The target is a PASTA domain-containing protein from Enterococcus.

Target sequence: MKLVTEKVFSQSISLDSVVSQQTAAGTKIARQEEMKVQISKGKPLVVPNYANYTLEEARELSGKISAVLKSTYSETIPFGHFISQNIAAGTELDEKDNPPTIEVVYSEGRPYVKDLRKNTLEGDLPKLFFETYSSKGANITYDVYYLDSDQPKGTVVEMSSYGEYLPLNANLTIGISLGNIQPAADSPATANEPKEEEQPEEAD

Starting nanobody, numbered sequentially like the target: QVQLQESGGGLVQPGGSLRLSCAASGDVSSIRLIGWYRQSPGKQRELVATIRSDGITNHVYSVKGRFTISRENAKNAWYLQMNSLKPEDTGVYYCHAYITRYEQSWGQGTQVTVSS

Computed backbone of the complex, before any changes:
Amino acid sequence: MKLVTEKVFSQSISLDSVVSQQTAAGTKIARQEEMKVQISKGKPLVVPNYANYTLEEARELSGKISAVLKSTYSETIPFGHFISQNIAAGTELDEKDNPPTIEVVYSEGRPYVKDLRKNTLEGDLPKLFFETYSSKGANITYDVYYLDSDQPKGTVVEMSSYGEYLPLNANLTIGISLGNIQPAADSPATANEPKEEEQPEEAD
Amino acid sequence: QVQLQESGGGLVQPGGSLRLSCAASGDVSSIRLIGWYRQSPGKQRELVATIRSDGITNHVYSVKGRFTISRENAKNAWYLQMNSLKPEDTGVYYCHAYITRYEQSWGQGTQVTVSS
């Protein structure tokens, strides 16, 4: 006789207990026959339907299922709304079988460009744009140029767009201070003015 | 070296139009970016619009749909068409040419006054 086991979930039969057997107890089995027995795995872990939860609610979910919440930009799905999950809602998982982490994606809405002027250095732009945009699925790129300014050298001082939402693909032109104009301590009329522009000399 | 000269400023009523011109001389083929800037009374100079040497344009939010930057290659000239002018658009408008990290030029500025 050969015992063949199959593990099945059960809401009522405890872990490792017999759920069913193919052949009734006490039946004589010929040599070489197989006996099939179903053994309980216990209660399943059921993957939530994260579409029923806001991002904030999903962060507060308790339970034995591990989830990682990610975000991506979308032109069509509003901020904070569910986009997808990598394991289908209702999937039954075995707690003892090292269940996978569920990846759940929520919308960031459309990309927003903050006013970076006087608050950001040129050297910070690669990391800032990657973390703010590329890592979340938006292709927002930039080209820098340099201009006369009284701001510290390397400071962002102009942007072609700021304080507005962008499409998922956009290019910005960002002006960087040369730091080559002296701040006007006692001459406010000349701050940030072009080097070639001179105030008229008074004639008396 | 590149020299710039603006023209086309003036006095206009609200809702009116002006076209600013920026004429360039010198090594014009080296220009990588042209920008229009403005400085209103009591404020710092601000960007209005840019045009790259490849023709890509950008306009700041406050002028989108009203102002248009353009280029006329045959004349080495750039324009700022300003429509639906508002009192807030009053200021001195400057043309700026970016060539390299070490070379740029500014024009002298042209006055735009929008007043009823």

All structures here are computed, and the binding outcomes drawn from them are predictions rather than measurements.

Q: What does Y102K+Q104N, in the binder's CDR3, do to predicted binding?

A: It strengthens it, and this variant becomes the parent. Q104 lay against target L147 and D148 and hydrogen-bonded to the Y146 and D148 backbone; the shorter N104 bonds only to D148. Position 102 has no lasting contact either way. The pose shifts, bringing binder T50 onto target T173 and binder H96 onto L147. That reseating may explain the gain, but neither mutation can be credited alone.

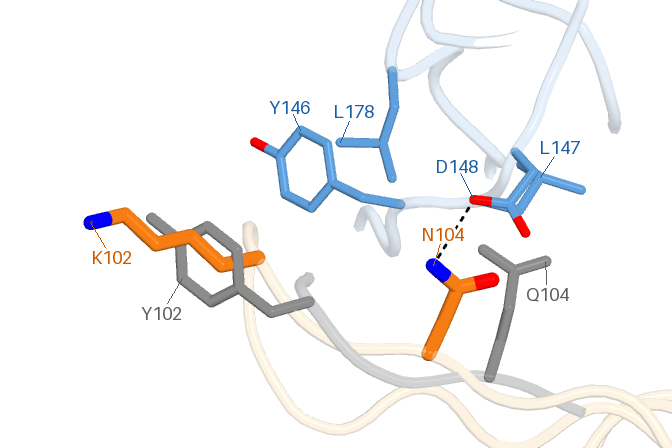
Q104N and Y102K near target Y146, L147 and D148, with old side chains gray, new ones orange and target residues blue. Only one of the repeated predictions is pictured each time, with dashes for its possible hydrogen bonds; the text counts only contacts that most of the models share.

Q: Is N58D+R101K predicted to bind more strongly or weakly than the parent?

A: Far more weakly, with no reliable pose. In CDR2, N58 touched target S160 and hydrogen-bonded to T173. In CDR3, R101 formed a salt bridge with target E122 and both leaned on and hydrogen-bonded to Y146. Aspartate lacks the amide's hydrogen-bond donor and lysine lacks arginine's flat guanidinium, so either could be responsible.

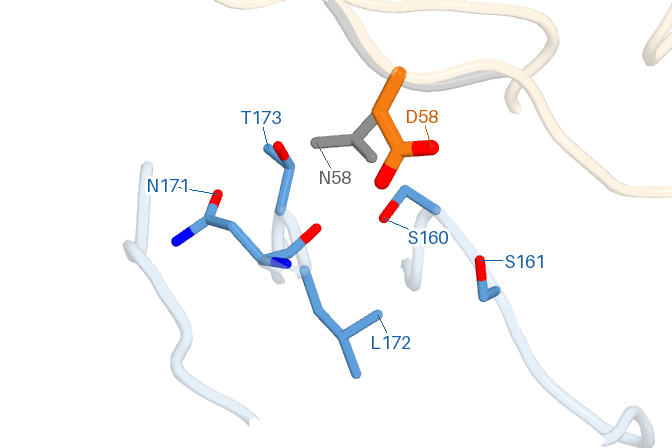
N58D near target S160 and T173, laid onto the parent's pose.

Q: Does I34M+R101K compromise predicted recognition of the target?

A: Yes, severely. CDR1 position 34 stays off the interface. K101 still touches target Y146 but loses the hydrogen bond and the E122 salt bridge, while binder T50 and N104 lose their bonds to T173 and D148. Positive charge alone seems insufficient at 101, though M34 might also disturb the fold.

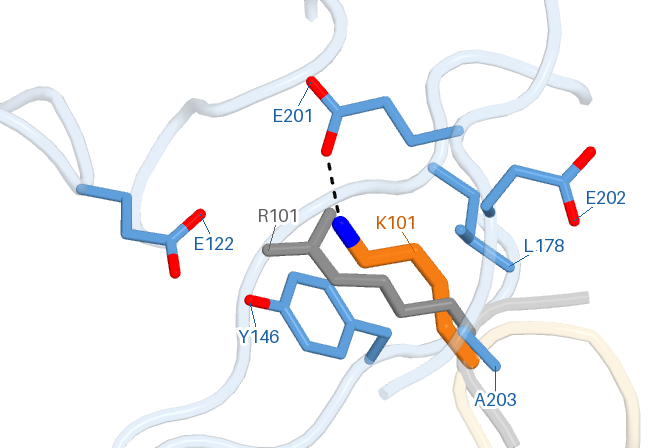
R101K with target E122 and Y146.

Q: What consequence does R101G have for modelled binding?

A: Binding becomes much weaker. Glycine has no side chain to reach target E122 or Y146, and binder H96 also slips off L147. This single mutation shows that the parent depends on R101, probably for its contacts and perhaps for the loop's shape.

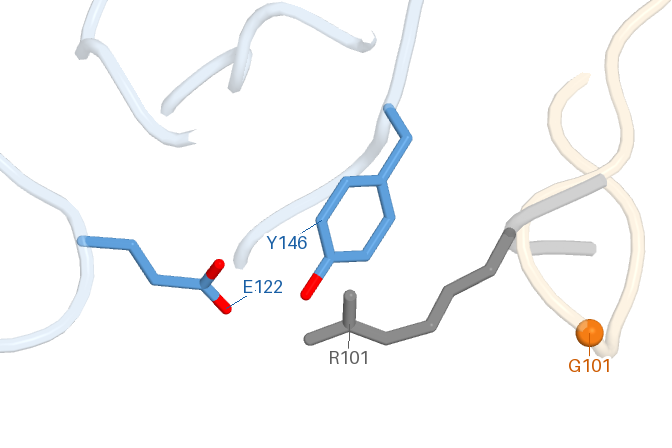
R101G with target E122 and Y146.

Q: Is L33F+T50V+Y98H a stronger or weaker predicted binder than the parent?

A: Much weaker, and its placement is uncertain. L33 in CDR1 and Y98 in CDR3 both rested against target Y145, with Y98 also covering Y146. Phenylalanine adds bulk, histidine offers a smaller ring, and valine removes the hydroxyl that suited CDR2's T50 to bonding with target T173. This trial cannot separate those costs.

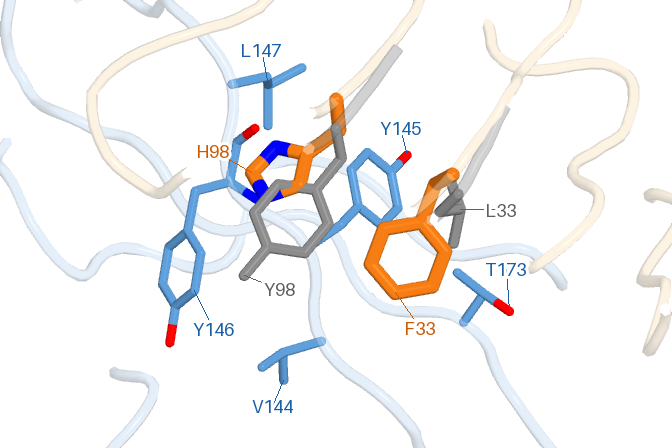
Y98H and L33F near target Y145 and Y146.

Q: Is modelled recognition compromised by N58H+H96Y+R101F?

A: Yes, badly; no dependable complex emerges. H96, in CDR3, sat against target Y145 and L147, where tyrosine may be too large. Histidine may not reproduce N58's bond to target T173, and phenylalanine cannot replace R101's polar links to E122 and Y146.

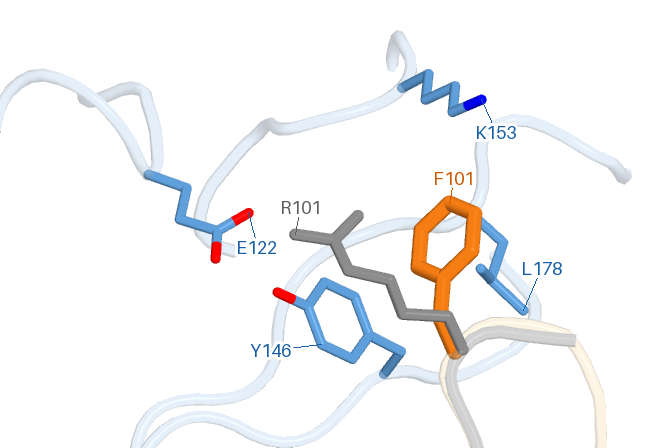
R101F near target E122 and Y146, laid onto the parent's pose.

Q: How does H96L+Y98E+N104I affect predicted binding?

A: It weakens it greatly, leaving the pose unresolved. These CDR3 mutations remove the rings that met target Y145, Y146 and L147, along with the amide that bonded to D148. Glutamate plausibly suits the aromatic patch poorly, and isoleucine offers a carboxylate no polar partner.

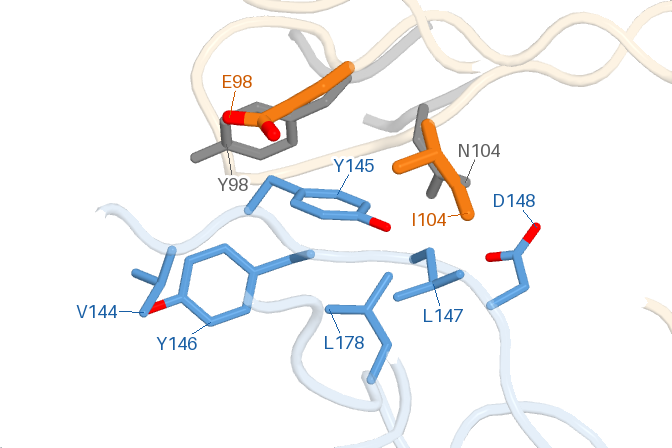
Y98E and N104I beside target Y145 through D148, laid onto the parent's pose.

Q: Should L33W+N58M bind more strongly or weakly than the parent?

A: Far more weakly, according to a prediction that finds no convincing pose. Tryptophan may crowd target Y145, where leucine fitted, and methionine gives up the amide with which N58 bonded to target T173.

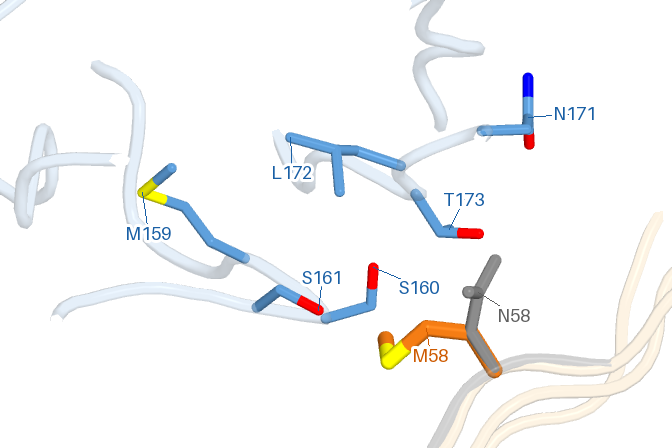
N58M near target S160 and T173, laid onto the parent's pose.

Q: Does L33F alone compromise predicted recognition?

A: Yes, severely, and the binder cannot be placed with confidence. Phenylalanine is hydrophobic like leucine, so the likely problem is its size or shape beside target Y145. This mutation could by itself account for the earlier L33F+T50V+Y98H result, leaving the other substitutions there unjudged.

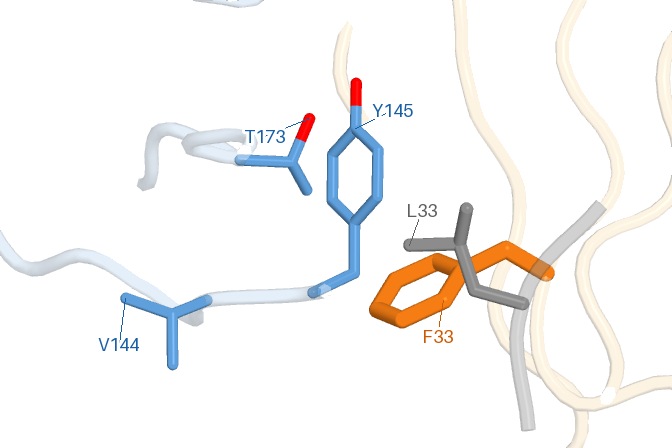
L33F with target V144, Y145 and T173.

Q: What does R101H do to computed binding?

A: Binding becomes far weaker, and the pose moves. Histidine still touches target Y146 but neither hydrogen-bonds to it nor pairs with E122. As with lysine, merely touching the tyrosine appears insufficient; this parent seems to need arginine's reach and polar bonds.

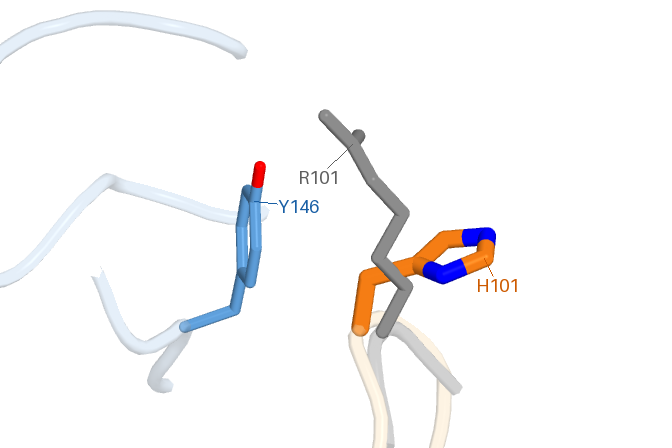
R101H beside target Y146, with the old binder laid onto the new pose.

Q: Is H96V+R101N+N104M predicted to be stronger or weaker than the parent?

A: Much weaker, with no trustworthy pose. Valine offers target Y145 and L147 less surface than histidine, asparagine is short and uncharged for pairing with E122, and methionine cannot donate a side-chain hydrogen bond to D148. Losing R101 may be enough to explain it.

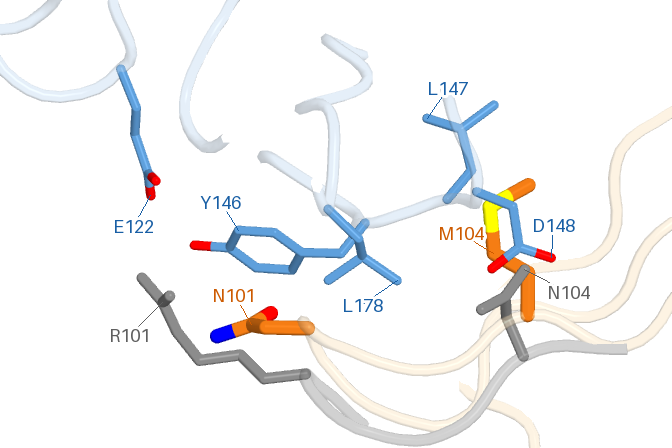
N104M and R101N near target D148, Y146 and E122, laid onto the parent's pose.

Q: Does R52T, in CDR2, compromise modelled recognition?

A: No, recognition improves, and this variant becomes the parent. R52 formed a salt bridge with target D143, which T52 simply touches. Meanwhile binder N58 gains a hydrogen bond to target N171 and contact with L172. The smaller residue may let CDR2 settle against that strand, outweighing the lost charge pair.

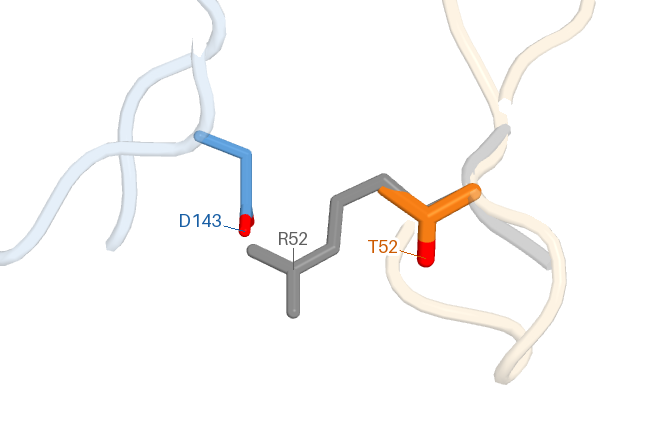
R52T beside target D143, with the old binder laid onto the new pose.

Q: What consequence does T52R+K102N+N104Y have for predicted binding?

A: Binding becomes weaker. R52 regains target D143 and bonds to N171, but binder N58 loses N171 and T50 loses T173. N102 gives up the salt bridge that K102 makes with target E201 in this parent. Y104 bonds to target D148 and N180 and touches L178, yet these and other new contacts do not compensate. The result fits a preference for threonine at 52 without isolating it.

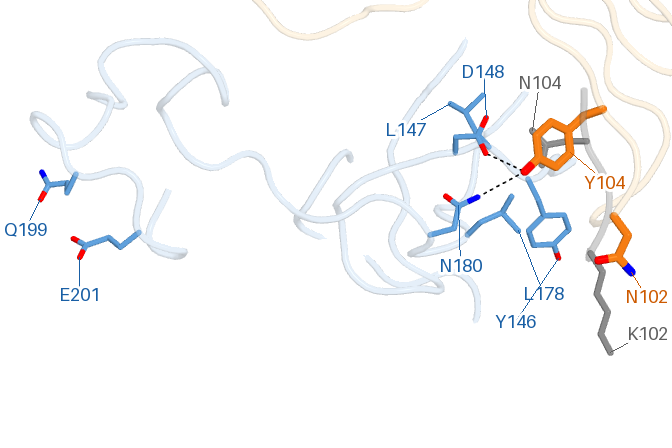
N104Y and K102N near target D148, L178, N180 and E201.

Q: Is I56R+I99L+E103T a stronger or weaker predicted binder than the parent?

A: Stronger, and it becomes the parent. In CDR2, R56 keeps isoleucine's contact with target N171 and adds a salt bridge to D143, apparently a better place than 52 from which to reach that acid. Positions 99 and 103 make no lasting contact, but CDR3 rearranges: K102 meets target Y146, and N104 gains L147 and the D148 backbone. R101 loses E122 and Y146, so its role evidently depends on context. No mutation is isolated here.

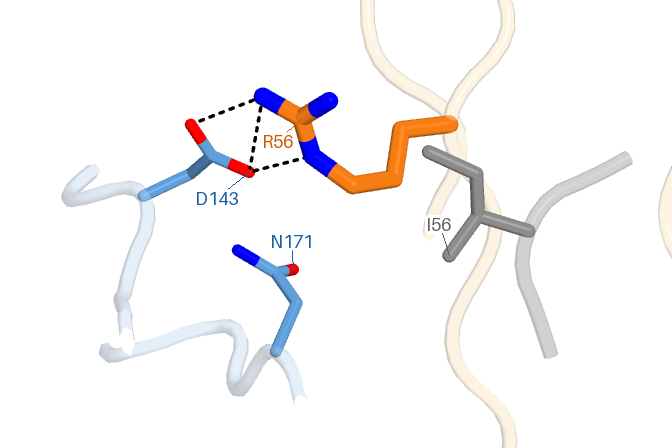
I56R with target D143 and N171.

Q: Does N58Y compromise predicted recognition?

A: Yes, severely, with no credible pose. N58 fitted against target S160, L172 and T173, hydrogen-bonding to N171 and T173. Tyrosine probably overfills that space and cannot mimic the compact amide.

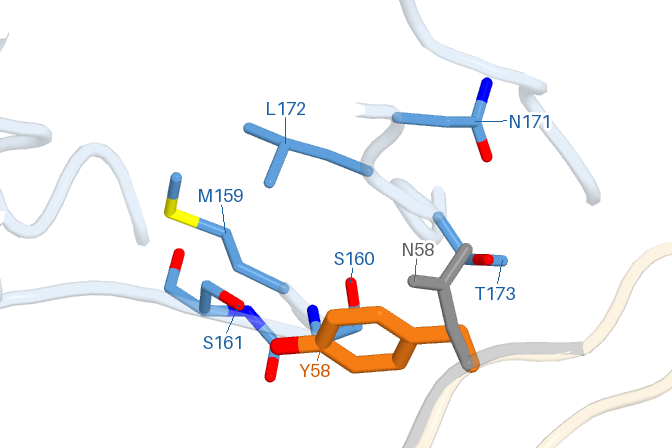
N58Y near target S160, N171, L172 and T173, laid onto the parent's pose.

The best design carries R52T+I56R+I99L+Y102K+E103T+Q104N. It is predicted to bind far better than the starting nanobody, through a confidently modelled interface.

Final sequence: QVQLQESGGGLVQPGGSLRLSCAASGDVSSIRLIGWYRQSPGKQRELVATITSDGRTNHVYSVKGRFTISRENAKNAWYLQMNSLKPEDTGVYYCHAYLTRKTNSWGQGTQVTVSS

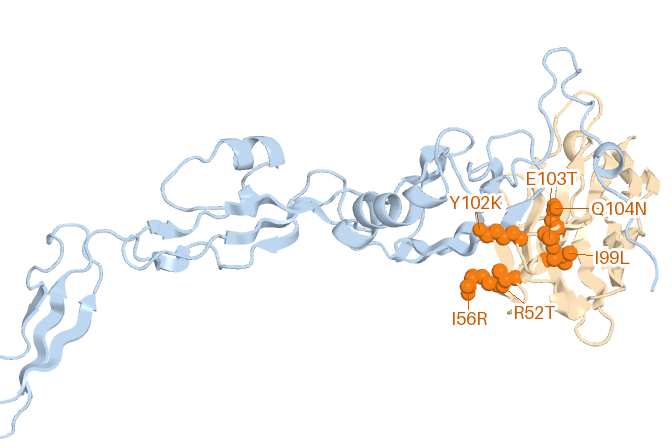
The final complex, with target pale blue, binder pale orange and side chains that differ from the start as orange spheres.

The predictions favor covering target Y145, Y146 and L147 with binder L33, Y37, H96 and Y98, keeping leucine rather than a larger ring at 33. Along target N171 to T173 they favor compact polar residues, T50 and especially N58, with a small threonine at 52. The target's acids take polar or positive partners: R56 for D143, N104 and W106 for D148, and K64 for E164, although none of these pairings is tested alone.

The predictions disfavor aromatic bulk at 33 or 58, and every variant replacing N58 fares far worse. They also favor keeping R101: all variants lacking it are modelled as much weaker, although those trials precede the CDR3 rearrangement that takes it off the interface.